Redesigning a three-helix minibinder against the lipoprotein carrier LolA

The target is LolA, the outer membrane lipoprotein carrier protein, here from a member of the Cryomorphaceae. The site poses a mixed chemical problem: a greasy, partly aromatic face of β-strands lies beside polar side chains and many acidic ones. A binder has to cover the first without mishandling the second. The starting binder was a 69-residue bundle of three helices. Every structure and every outcome below was predicted in silico; nothing was measured.

Target, LolA: MKYIQTILIAALIVITGSLHAQDAKAKAILDKVSNKTRQYSTITSDFTFTLEDKAADVKQTQEGTLKMKGKKYYIKLGDNNIYSDGETRWTYNEDMNEVYIDVADGGGDALNPSEIYTIWETGFKQYYEKEMTENGITYDVIKLIPTKPADKTFHTIRVYVNRANDELGKIEILGKQGDNYTYNVKSFKTDATYGNETFVFNNSAHPGVEEIDNR
Starting binder: SGVALLLVFVAPVQEAYFSSPDLTEEDLDLALERVRRAFGRFDIDDPEKRERILNRVRRQFRKRRERRQ

The two are predicted to dock like this:
Amino acid sequence: MKYIQTILIAALIVITGSLHAQDAKAKAILDKVSNKTRQYSTITSDFTFTLEDKAADVKQTQEGTLKMKGKKYYIKLGDNNIYSDGETRWTYNEDMNEVYIDVADGGGDALNPSEIYTIWETGFKQYYEKEMTENGITYDVIKLIPTKPADKTFHTIRVYVNRANDELGKIEILGKQGDNYTYNVKSFKTDATYGNETFVFNNSAHPGVEEIDNR
Amino acid sequence: SGVALLLVFVAPVQEAYFSSPDLTEEDLDLALERVRRAFGRFDIDDPEKRERILNRVRRQFRKRRERRQ
Repeated sequence: MKYIQTILIAALIVITGSLHAQDAKAKAILDKVSNKTRQYSTITSDFTFTLEDKAADVKQTQEGTLKMKGKKYYIKLGDNNIYSDGETRWTYNEDMNEVYIDVADGGGDALNPSEIYTIWETGFKQYYEKEMTENGITYDVIKLIPTKPADKTFHTIRVYVNRANDELGKIEILGKQGDNYTYNVKSFKTDATYGNETFVFNNSAHPGVEEIDNR
Repeated sequence: SGVALLLVFVAPVQEAYFSSPDLTEEDLDLALERVRRAFGRFDIDDPEKRERILNRVRRQFRKRRERRQ
């Protein structure tokens, strides 16, 4: 009886190991990105975001900036500014001079390096697609295919990893209705120092701001 | 578990669909539909959170439409 249970446990371990080893090259590349990103105390990045929606005949690109320190973040995208100190989230629109105030959901609201790993580790088959070179930079392109495709509004995520430094260069989300979303990293720096003021909204800097407090 | 990532997505949706000088209810419906589809992408299942985000989009639409009148 114990001998049979030992064989069954070993077989389960082998099967689980084989599933984790499936497309081991793609997993190894993504693990390097997660591990390297986790080591940084701060991240500063300029990026573009492109929405292309063929059905609505829409294509728009916006420039953005990301600043991260642990659970704290600041994101600028066009006129929209998102702040979080890990406990509160402020969403400020410059054009309307309005700020929404919400409780930060630590698990659902966090933008920290360790959660990049979680996003692509479950619910996706990871496939090494190709190597490509663009403007002298060599990328490893990894395709993420949902394991439950019927439940998703997209069919594919592509992740472009800079081979020289194991950093993300681009993420494409390919929608089932031809709606495509591209995050393109323009710069990535880890040597900035940020005080807490970077990650909170300052009402005094915005006279007449309308506050919508959802807390 | 991606509320912050969803909010990054909402901004360009609003700019894409709410930039016309003649805003219509169809423009709002398209923007809302794109935001609704994104909830599953970013693992946002809480109905109250979903409705608050959708109401933010409706508010932005109303304010932009009022400016054009």

In the starting model, helix 1 of the binder lay along the greasy strands, while helices 2 and 3 brought arginines and lysines to LolA's acids. Each design below was built on the current lead, which at first was this starting binder.

Binding to LolA was examined for the design with Arg41Lys and Lys63Tyr, and the prediction was a loss relative to the current lead. Arg41, on helix 2, had hydrogen-bonded to LolA's Thr153 and packed against its Tyr181. Lys63, on helix 3, had paired with LolA's Glu98 and Glu210. The variant's structure could not be modelled with confidence, so the contacts do not explain the loss. The starting binder remained the lead.

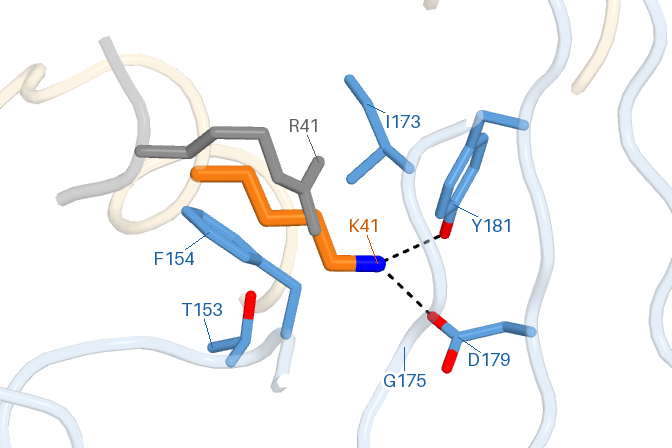
Close-up of Arg41Lys, with the old side chain in gray, the new one in orange and LolA residues, including Thr153, Phe154 and Tyr181, in blue. Each close-up shows one of several predicted models, with close polar atoms joined by dashes; a bond that most other predictions lack is treated as absent in the text.

Carrying Leu5Glu, Phe9Ser, Arg41Lys and Arg56Asp, the binder was predicted to attach far less firmly. On helix 1, Leu5 had packed against LolA's Leu111 and Phe9 against its Tyr181; Arg56, on helix 3, had rested on LolA's Thr91 and Tyr100. No trustworthy pose emerged for the variant. Putting a charge and a small polar group where greasy side chains had been probably hurt, though the substitutions cannot be separated. The lead was unchanged.

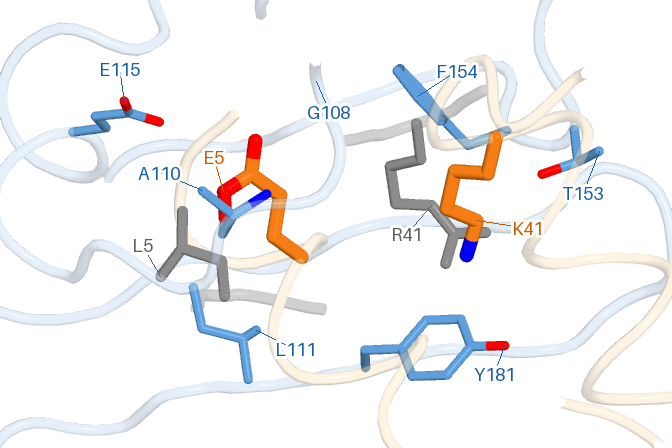
Close-up of Arg41Lys and Leu5Glu, with LolA's Leu111, Thr153, Phe154 and Tyr181 among the residues drawn.

The likely effect of Val8Asn, Arg37Pro, Arg41Tyr and Lys63Ala together was that binding became much weaker. Val8 had covered LolA's Ile75 and Tyr183, and Arg37 had paired with its Asp179 and hydrogen-bonded to Thr153 and Gln177. The new contacts could not be read reliably. Proline tends to disrupt a helix, so Arg37Pro may have disturbed helix 2 itself. The starting binder was kept.

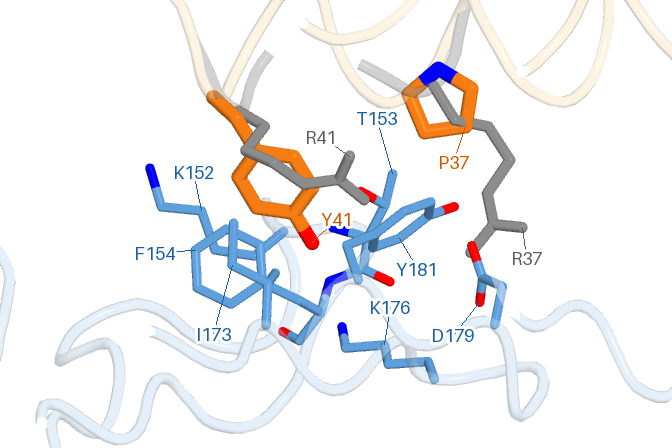
Close-up of Arg41Tyr and Arg37Pro, the variant laid onto the earlier design's pose, with LolA's Thr153, Phe154, Asp179 and Tyr181 among the residues drawn.

Arg41Ala with Arg52Asn: probably a much better binder than the current lead. Ala41 gave up the arginine's contacts with LolA's Thr153 and Tyr181 and only grazed Thr153 and Phe154. At position 52, on helix 3, asparagine touched LolA's Asn214 as lightly as arginine had. Nearby, Arg56 gained a salt bridge with LolA's Asp102. The contacts do not account for so large a gain, and the two substitutions were not tested apart. This design became the lead, so Ala41 and Asn52 were carried forward.

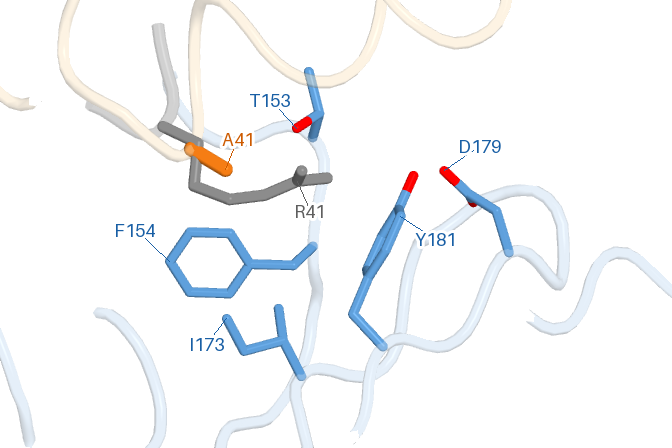
Close-up of Arg41Ala, with LolA's Thr153, Phe154, Ile173, Asp179 and Tyr181.

Binding to LolA was next examined for Ala41Gln with Arg59Lys, and the prediction was a loss relative to the current lead. Gln41 made new hydrogen bonds to LolA's Thr153 and packed against Phe154. On helix 3, Arg59 had bridged LolA's Glu98 and Glu210 and touched Ile212; Lys59 kept only the bridge to Glu98. That lost charge pairing may have outweighed what Gln41 added. The lead stayed as it was.

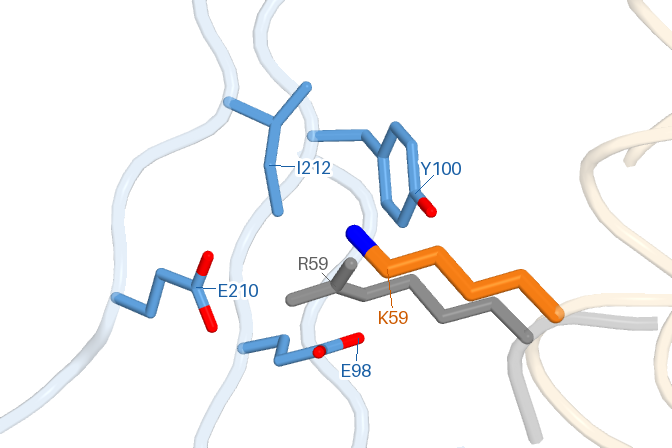
Close-up of Arg59Lys, with LolA's Glu98, Tyr100, Glu210 and Ile212.

Carrying Tyr17Val and Arg56Ile, the binder was predicted to attach less firmly. Tyr17, near the end of helix 1, had hydrogen-bonded to LolA's Asp53 and packed on Val58; Val17 held no steady contact. Ile56 still packed on LolA's Tyr100 but lost the salt bridge with Asp102. Valine is smaller than tyrosine and has no ring, which may explain part of the loss. Neither substitution was kept.

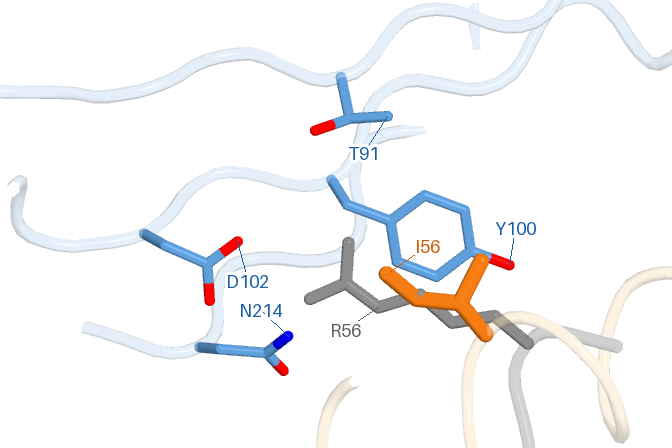
Close-up of Arg56Ile, with LolA's Thr91, Tyr100, Asp102 and Asn214.

The likely effect of Ala16Ile with Arg67Asp was that binding became much weaker. Ala16, on helix 1, had packed on LolA's Gln60, and Arg67, near the end of helix 3, had paired with its Asp95. The variant gave no dependable pose. Arg67Asp set a negative charge where the partner was also negative, so repulsion probably contributed. The lead did not change.

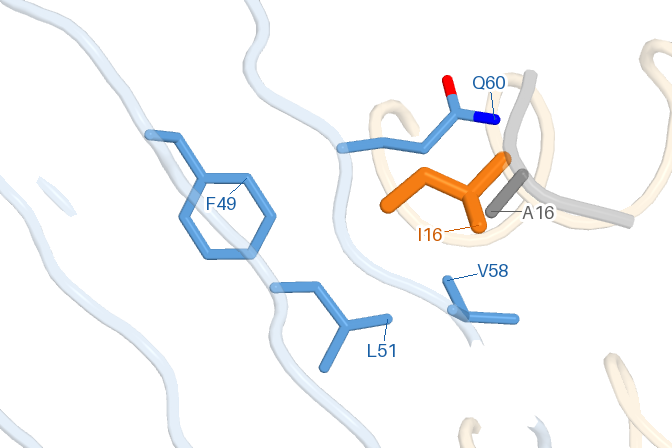
Close-up of Ala16Ile, with LolA's Phe49, Leu51, Val58 and Gln60.

Gln60Glu with Lys63Glu, both on helix 3: probably a much worse binder. Gln60 had brushed LolA's Asn93 and Met96, while Lys63 had paired with Glu98 and Glu210. Neither new glutamate held a steady contact, and the whole binder shifted, costing Leu7, Ala11 and Pro12 some of their contacts on LolA. Adding negative charge beside LolA's glutamates likely drove the binder away. The lead was retained.

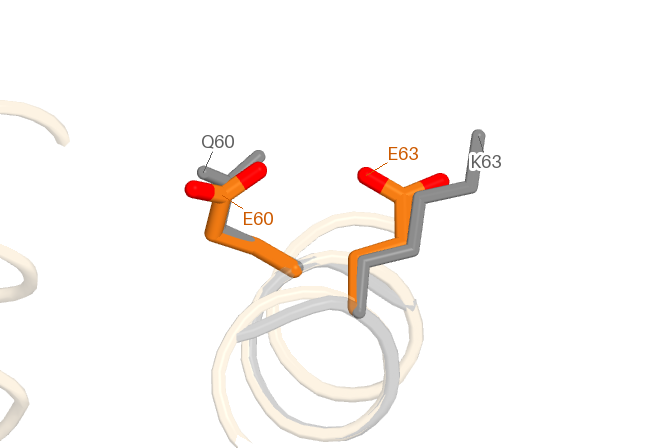
Close-up of Lys63Glu and Gln60Glu, the old binder laid onto the new pose, with no LolA residue close enough to be drawn.

Binding to LolA was then examined for Val8Leu with Pro12Ile, and the prediction was a large gain over the current lead. Both positions lie on the face of helix 1 that covers the strands. Leu8 kept Val8's contacts with LolA's Ile75 and Leu77. Ile12 kept Pro12's contacts with Phe49 and Leu77 and added Leu51, which Ala16 and Tyr17 now also touched. Larger greasy side chains probably covered this greasy surface better, though the pair was tested only together. Leu8 and Ile12 were carried forward in the new lead.

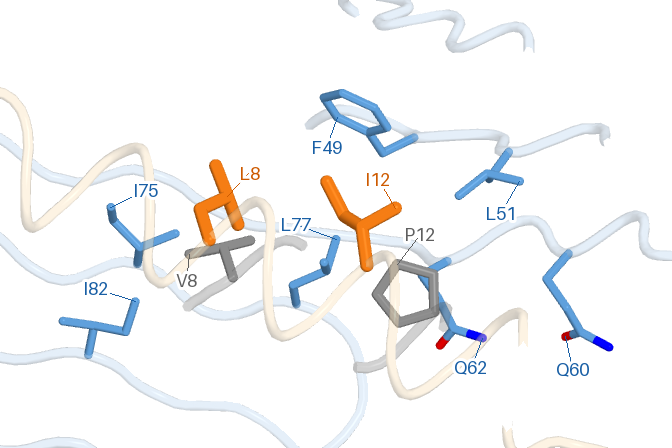
Close-up of Pro12Ile and Val8Leu, with LolA's Phe49, Leu51, Ile75 and Leu77 among the residues drawn.

Carrying Glu15Met and Gln60Lys, the binder was predicted to attach less firmly. Glu15, on helix 1, had packed on LolA's Gln62 and hydrogen-bonded to Asn80; Met15 packed on Gln60, Gln62 and Leu77 instead. Lys60 only skimmed LolA's Asp79, Asn80 and Asn93. Meanwhile Ile12 lost Leu77 and Tyr17 lost its packing on Asp53. These losses nearby may have cancelled what methionine brought. The lead stood.

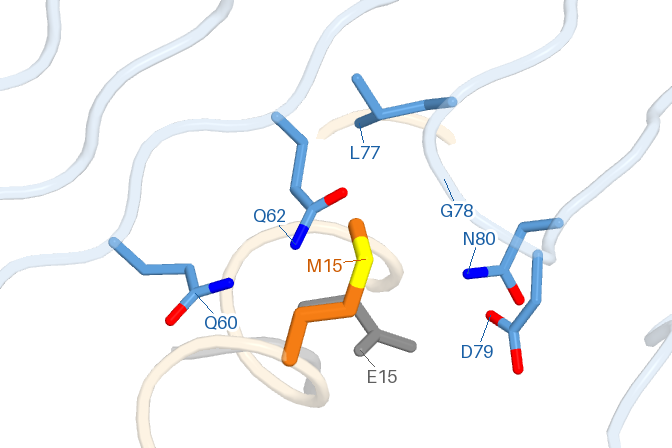
Close-up of Glu15Met, with LolA's Gln60, Gln62, Leu77 and Asn80 among the residues drawn.

The likely effect of Ala11Gly with Arg34Ala was that binding became weaker. Ala11 had packed on LolA's Asn80, which Gly11 scarcely reached. Arg34, on helix 2, had bridged LolA's Asp53 and Asp179 and hydrogen-bonded to Gln177; Ala34 touched nothing steadily. Arg37 picked up a salt bridge with Asp53, but removing a positive charge from beside these acids probably still cost binding. The design was set aside.

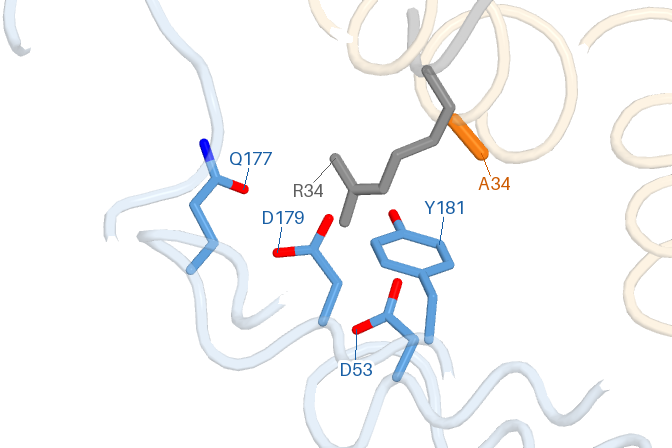
Close-up of Arg34Ala, with LolA's Asp53, Gln177, Asp179 and Tyr181.

Gly2Asn, Val13Ile, Gly40Val and Ala41Met together: probably a better binder. On helix 2, Val40 now packed on LolA's Thr153 and Met41 on Phe154 and Ile173, where glycine and alanine had held no steady contact. Asn2 and Ile13, on helix 1, made only marginal contacts. Ser1 gained a backbone-to-backbone hydrogen bond with LolA's Ala110. The new greasy contacts from helix 2 may have helped, but no single substitution can be credited. All of them were carried forward in the new lead.

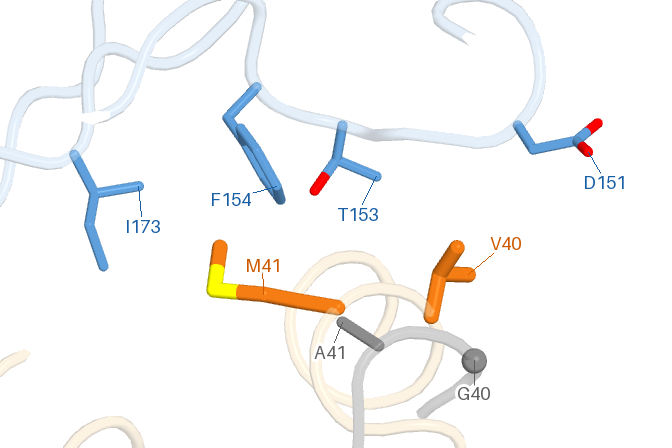
Close-up of Ala41Met and Gly40Val, with LolA's Asp151, Thr153, Phe154 and Ile173.

Binding to LolA was examined for Ala4Leu with Ala16Pro, and the prediction was a loss relative to the current lead. Leu4 kept Ala4's contact with LolA's Tyr73 and added Ile75, Ile82 and Leu111. Pro16 exchanged Leu51 for Val58, and Ser1 lost its contacts with Asp109 and Ala110. A proline within helix 1 may have strained it enough to outweigh leucine's contacts. The lead kept its alanines.

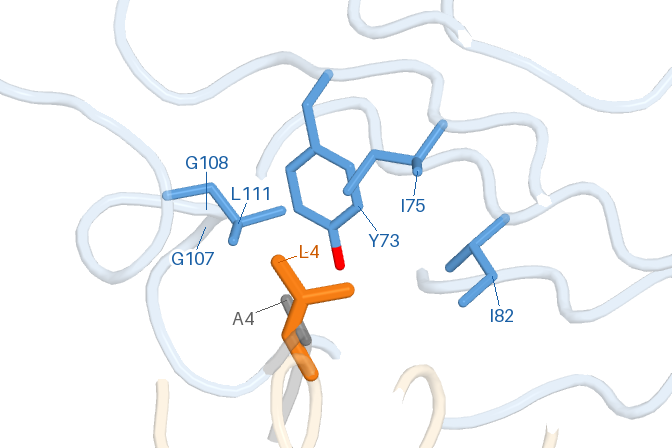
Close-up of Ala4Leu, with LolA's Tyr73, Ile75, Ile82 and Leu111 among the residues drawn.

Carrying Tyr17Phe and Arg56Met, the binder was predicted to attach with about equal firmness. Phe17 lost the hydrogen bond to LolA's Asp53 but still packed on Asp53 and Val58. Met56 lost the salt bridge with Asp102 yet stayed on Tyr100. Retaining an aromatic ring at 17 and a long side chain at 56 may have offset the lost polar contacts. With no predicted gain, the lead was unchanged.

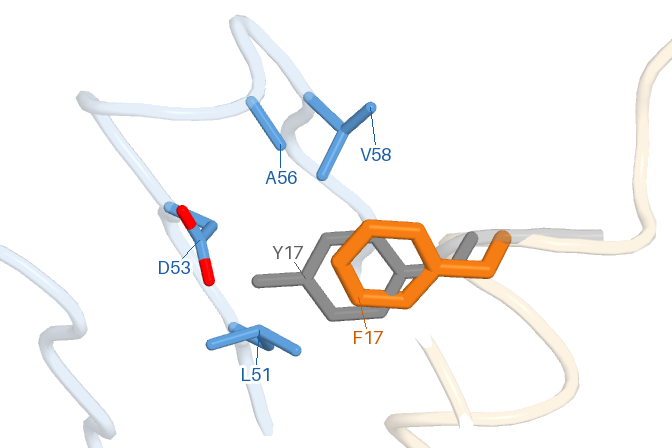
Close-up of Tyr17Phe, with LolA's Leu51, Asp53, Ala56 and Val58.

The likely effect of Leu8Met with Arg67His was that binding got neither clearly stronger nor weaker. Met8 stayed on LolA's Phe47 and Phe49 and exchanged Leu77 for Ile75 and Tyr183. His67 lost the salt bridge with Asp95 and held no steady contact. Methionine is greasy like leucine, which fits the even result at position 8; the arginine's bridge seemed to add little overall. The lead was kept.

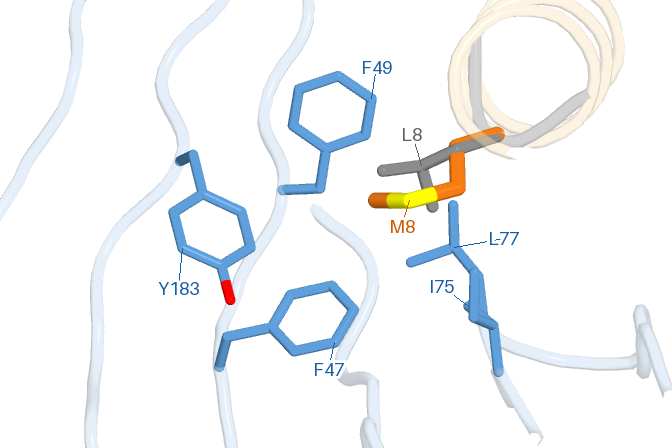
Close-up of Leu8Met, with LolA's Phe47, Phe49, Ile75, Leu77 and Tyr183.

Ser1Val with Lys63Tyr: probably a neutral change. Val1 kept a backbone-to-backbone hydrogen bond with LolA's Ala110, gained another with Gly108 and packed on Leu111. Tyr63 gave up the salt bridges with Glu98 and Glu210 but hydrogen-bonded to Asp95 and packed on Met96. Tyrosine, being polar as well as aromatic, may have made up for the lost charge. The lead still carried Ser1 and Lys63.

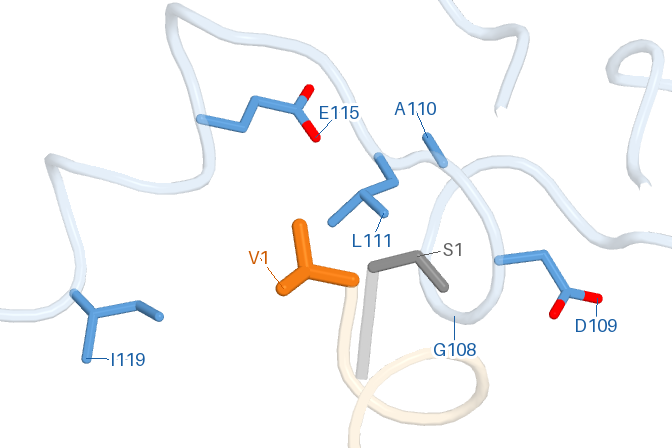
Close-up of Ser1Val, with LolA's Gly108, Asp109, Ala110 and Leu111 among the residues drawn.

Binding to LolA was examined for Asn2Gln, Glu15Ala, Arg56Met and Arg67Leu, and the prediction was near parity with the current lead. Gln2 was as marginal as Asn2, and Ala15 still packed on LolA's Gln60 and Gln62. Met56 kept Tyr100 without the bridge to Asp102, while Leu67 lost Asp95 and Met96 altogether. The salt bridges at 56 and 67 may therefore contribute only modestly. The lead was unchanged.

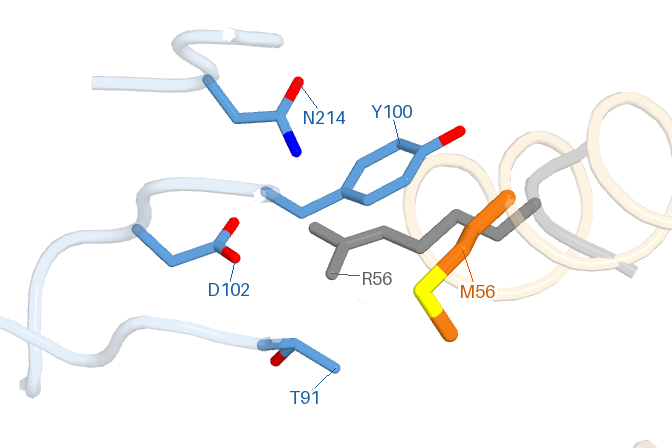
Close-up of Arg56Met, with LolA's Thr91, Tyr100, Asp102 and Asn214.

Carrying Phe9Met, Ile12Val, Ala16Arg and Arg59Ile, the binder was predicted to attach far less firmly. Met9 still packed on LolA's Phe49 and Tyr181, but Val12 lost Gln62, Leu77 and Tyr181, and Arg16 exchanged Leu51 for Val58. Ile59 held no steady contact, where Arg59 had bridged Glu98 and Glu210. Losing that charge and some of the greasy cover probably both mattered, though their shares are unknown. The design was not adopted.

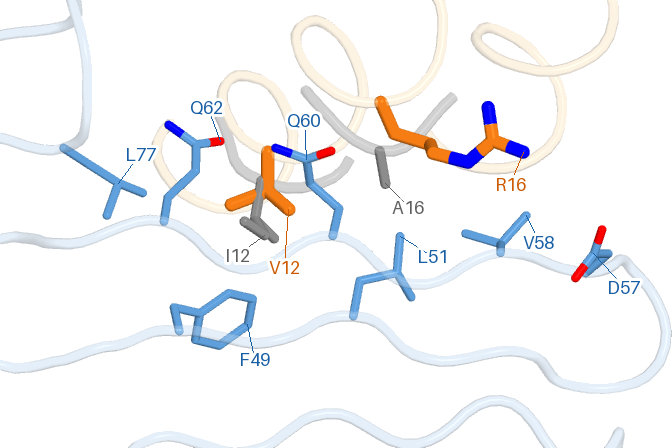
Close-up of Ile12Val and Ala16Arg, with LolA's Phe49, Leu51, Val58, Gln60 and Leu77 among the residues drawn.

The best design overall was therefore the one that introduced Asn2, Ile13, Val40 and Met41 on top of Leu8, Ile12 and Asn52. It was predicted to bind far better than the starting binder, with a confidently modelled interface.

Final binder: SNVALLLLFVAIIQEAYFSSPDLTEEDLDLALERVRRAFVMFDIDDPEKRENILNRVRRQFRKRRERRQ

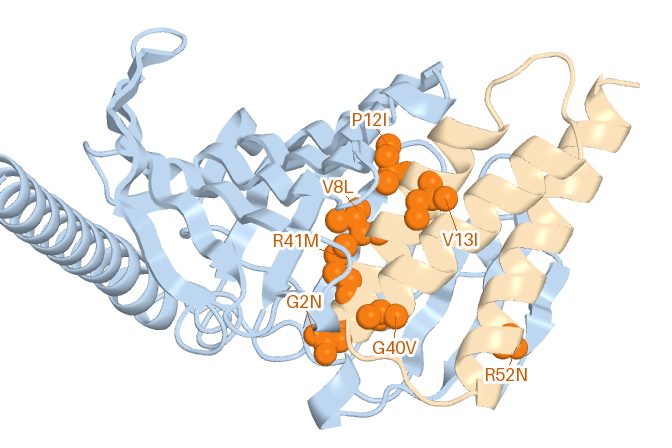
The whole final complex, with LolA in pale blue, the binder in pale orange and the side chains that differ from the start as orange spheres.

What the predictions favor is a binder that treats the two halves of this site differently. Helix 1 should offer greasy side chains to LolA's Phe47, Phe49, Leu51 and Leu77: leucine or methionine at 8, isoleucine at 12 and, more tentatively, phenylalanine at 9. Position 16 is best left as alanine, since isoleucine, proline and arginine all appeared in weaker designs, though always in company. Position 17 seems to need an aromatic ring more than a hydroxyl group.

On helix 2, Arg34 suits LolA's Asp53 and Asp179. Position 41 did well as alanine and then, alongside other changes, as methionine facing Phe154 and Ile173; arginine there is not needed. On helix 3, Arg59 looks the most valuable charge, because both lysine and isoleucine accompanied losses. Lys63 is a sound choice beside Glu98 and Glu210, with tyrosine a possible substitute, as it gave one loss and one even result. Arg56 and Arg67 seem more replaceable: methionine at 56, and histidine or leucine at 67, came out about even.

The things to avoid are acidic side chains facing LolA's acids, polar or charged replacements on the greasy face of helix 1, and proline inside a helix. Most of these lessons come from substitutions made together, so they are best treated as strong hints to be tested one at a time.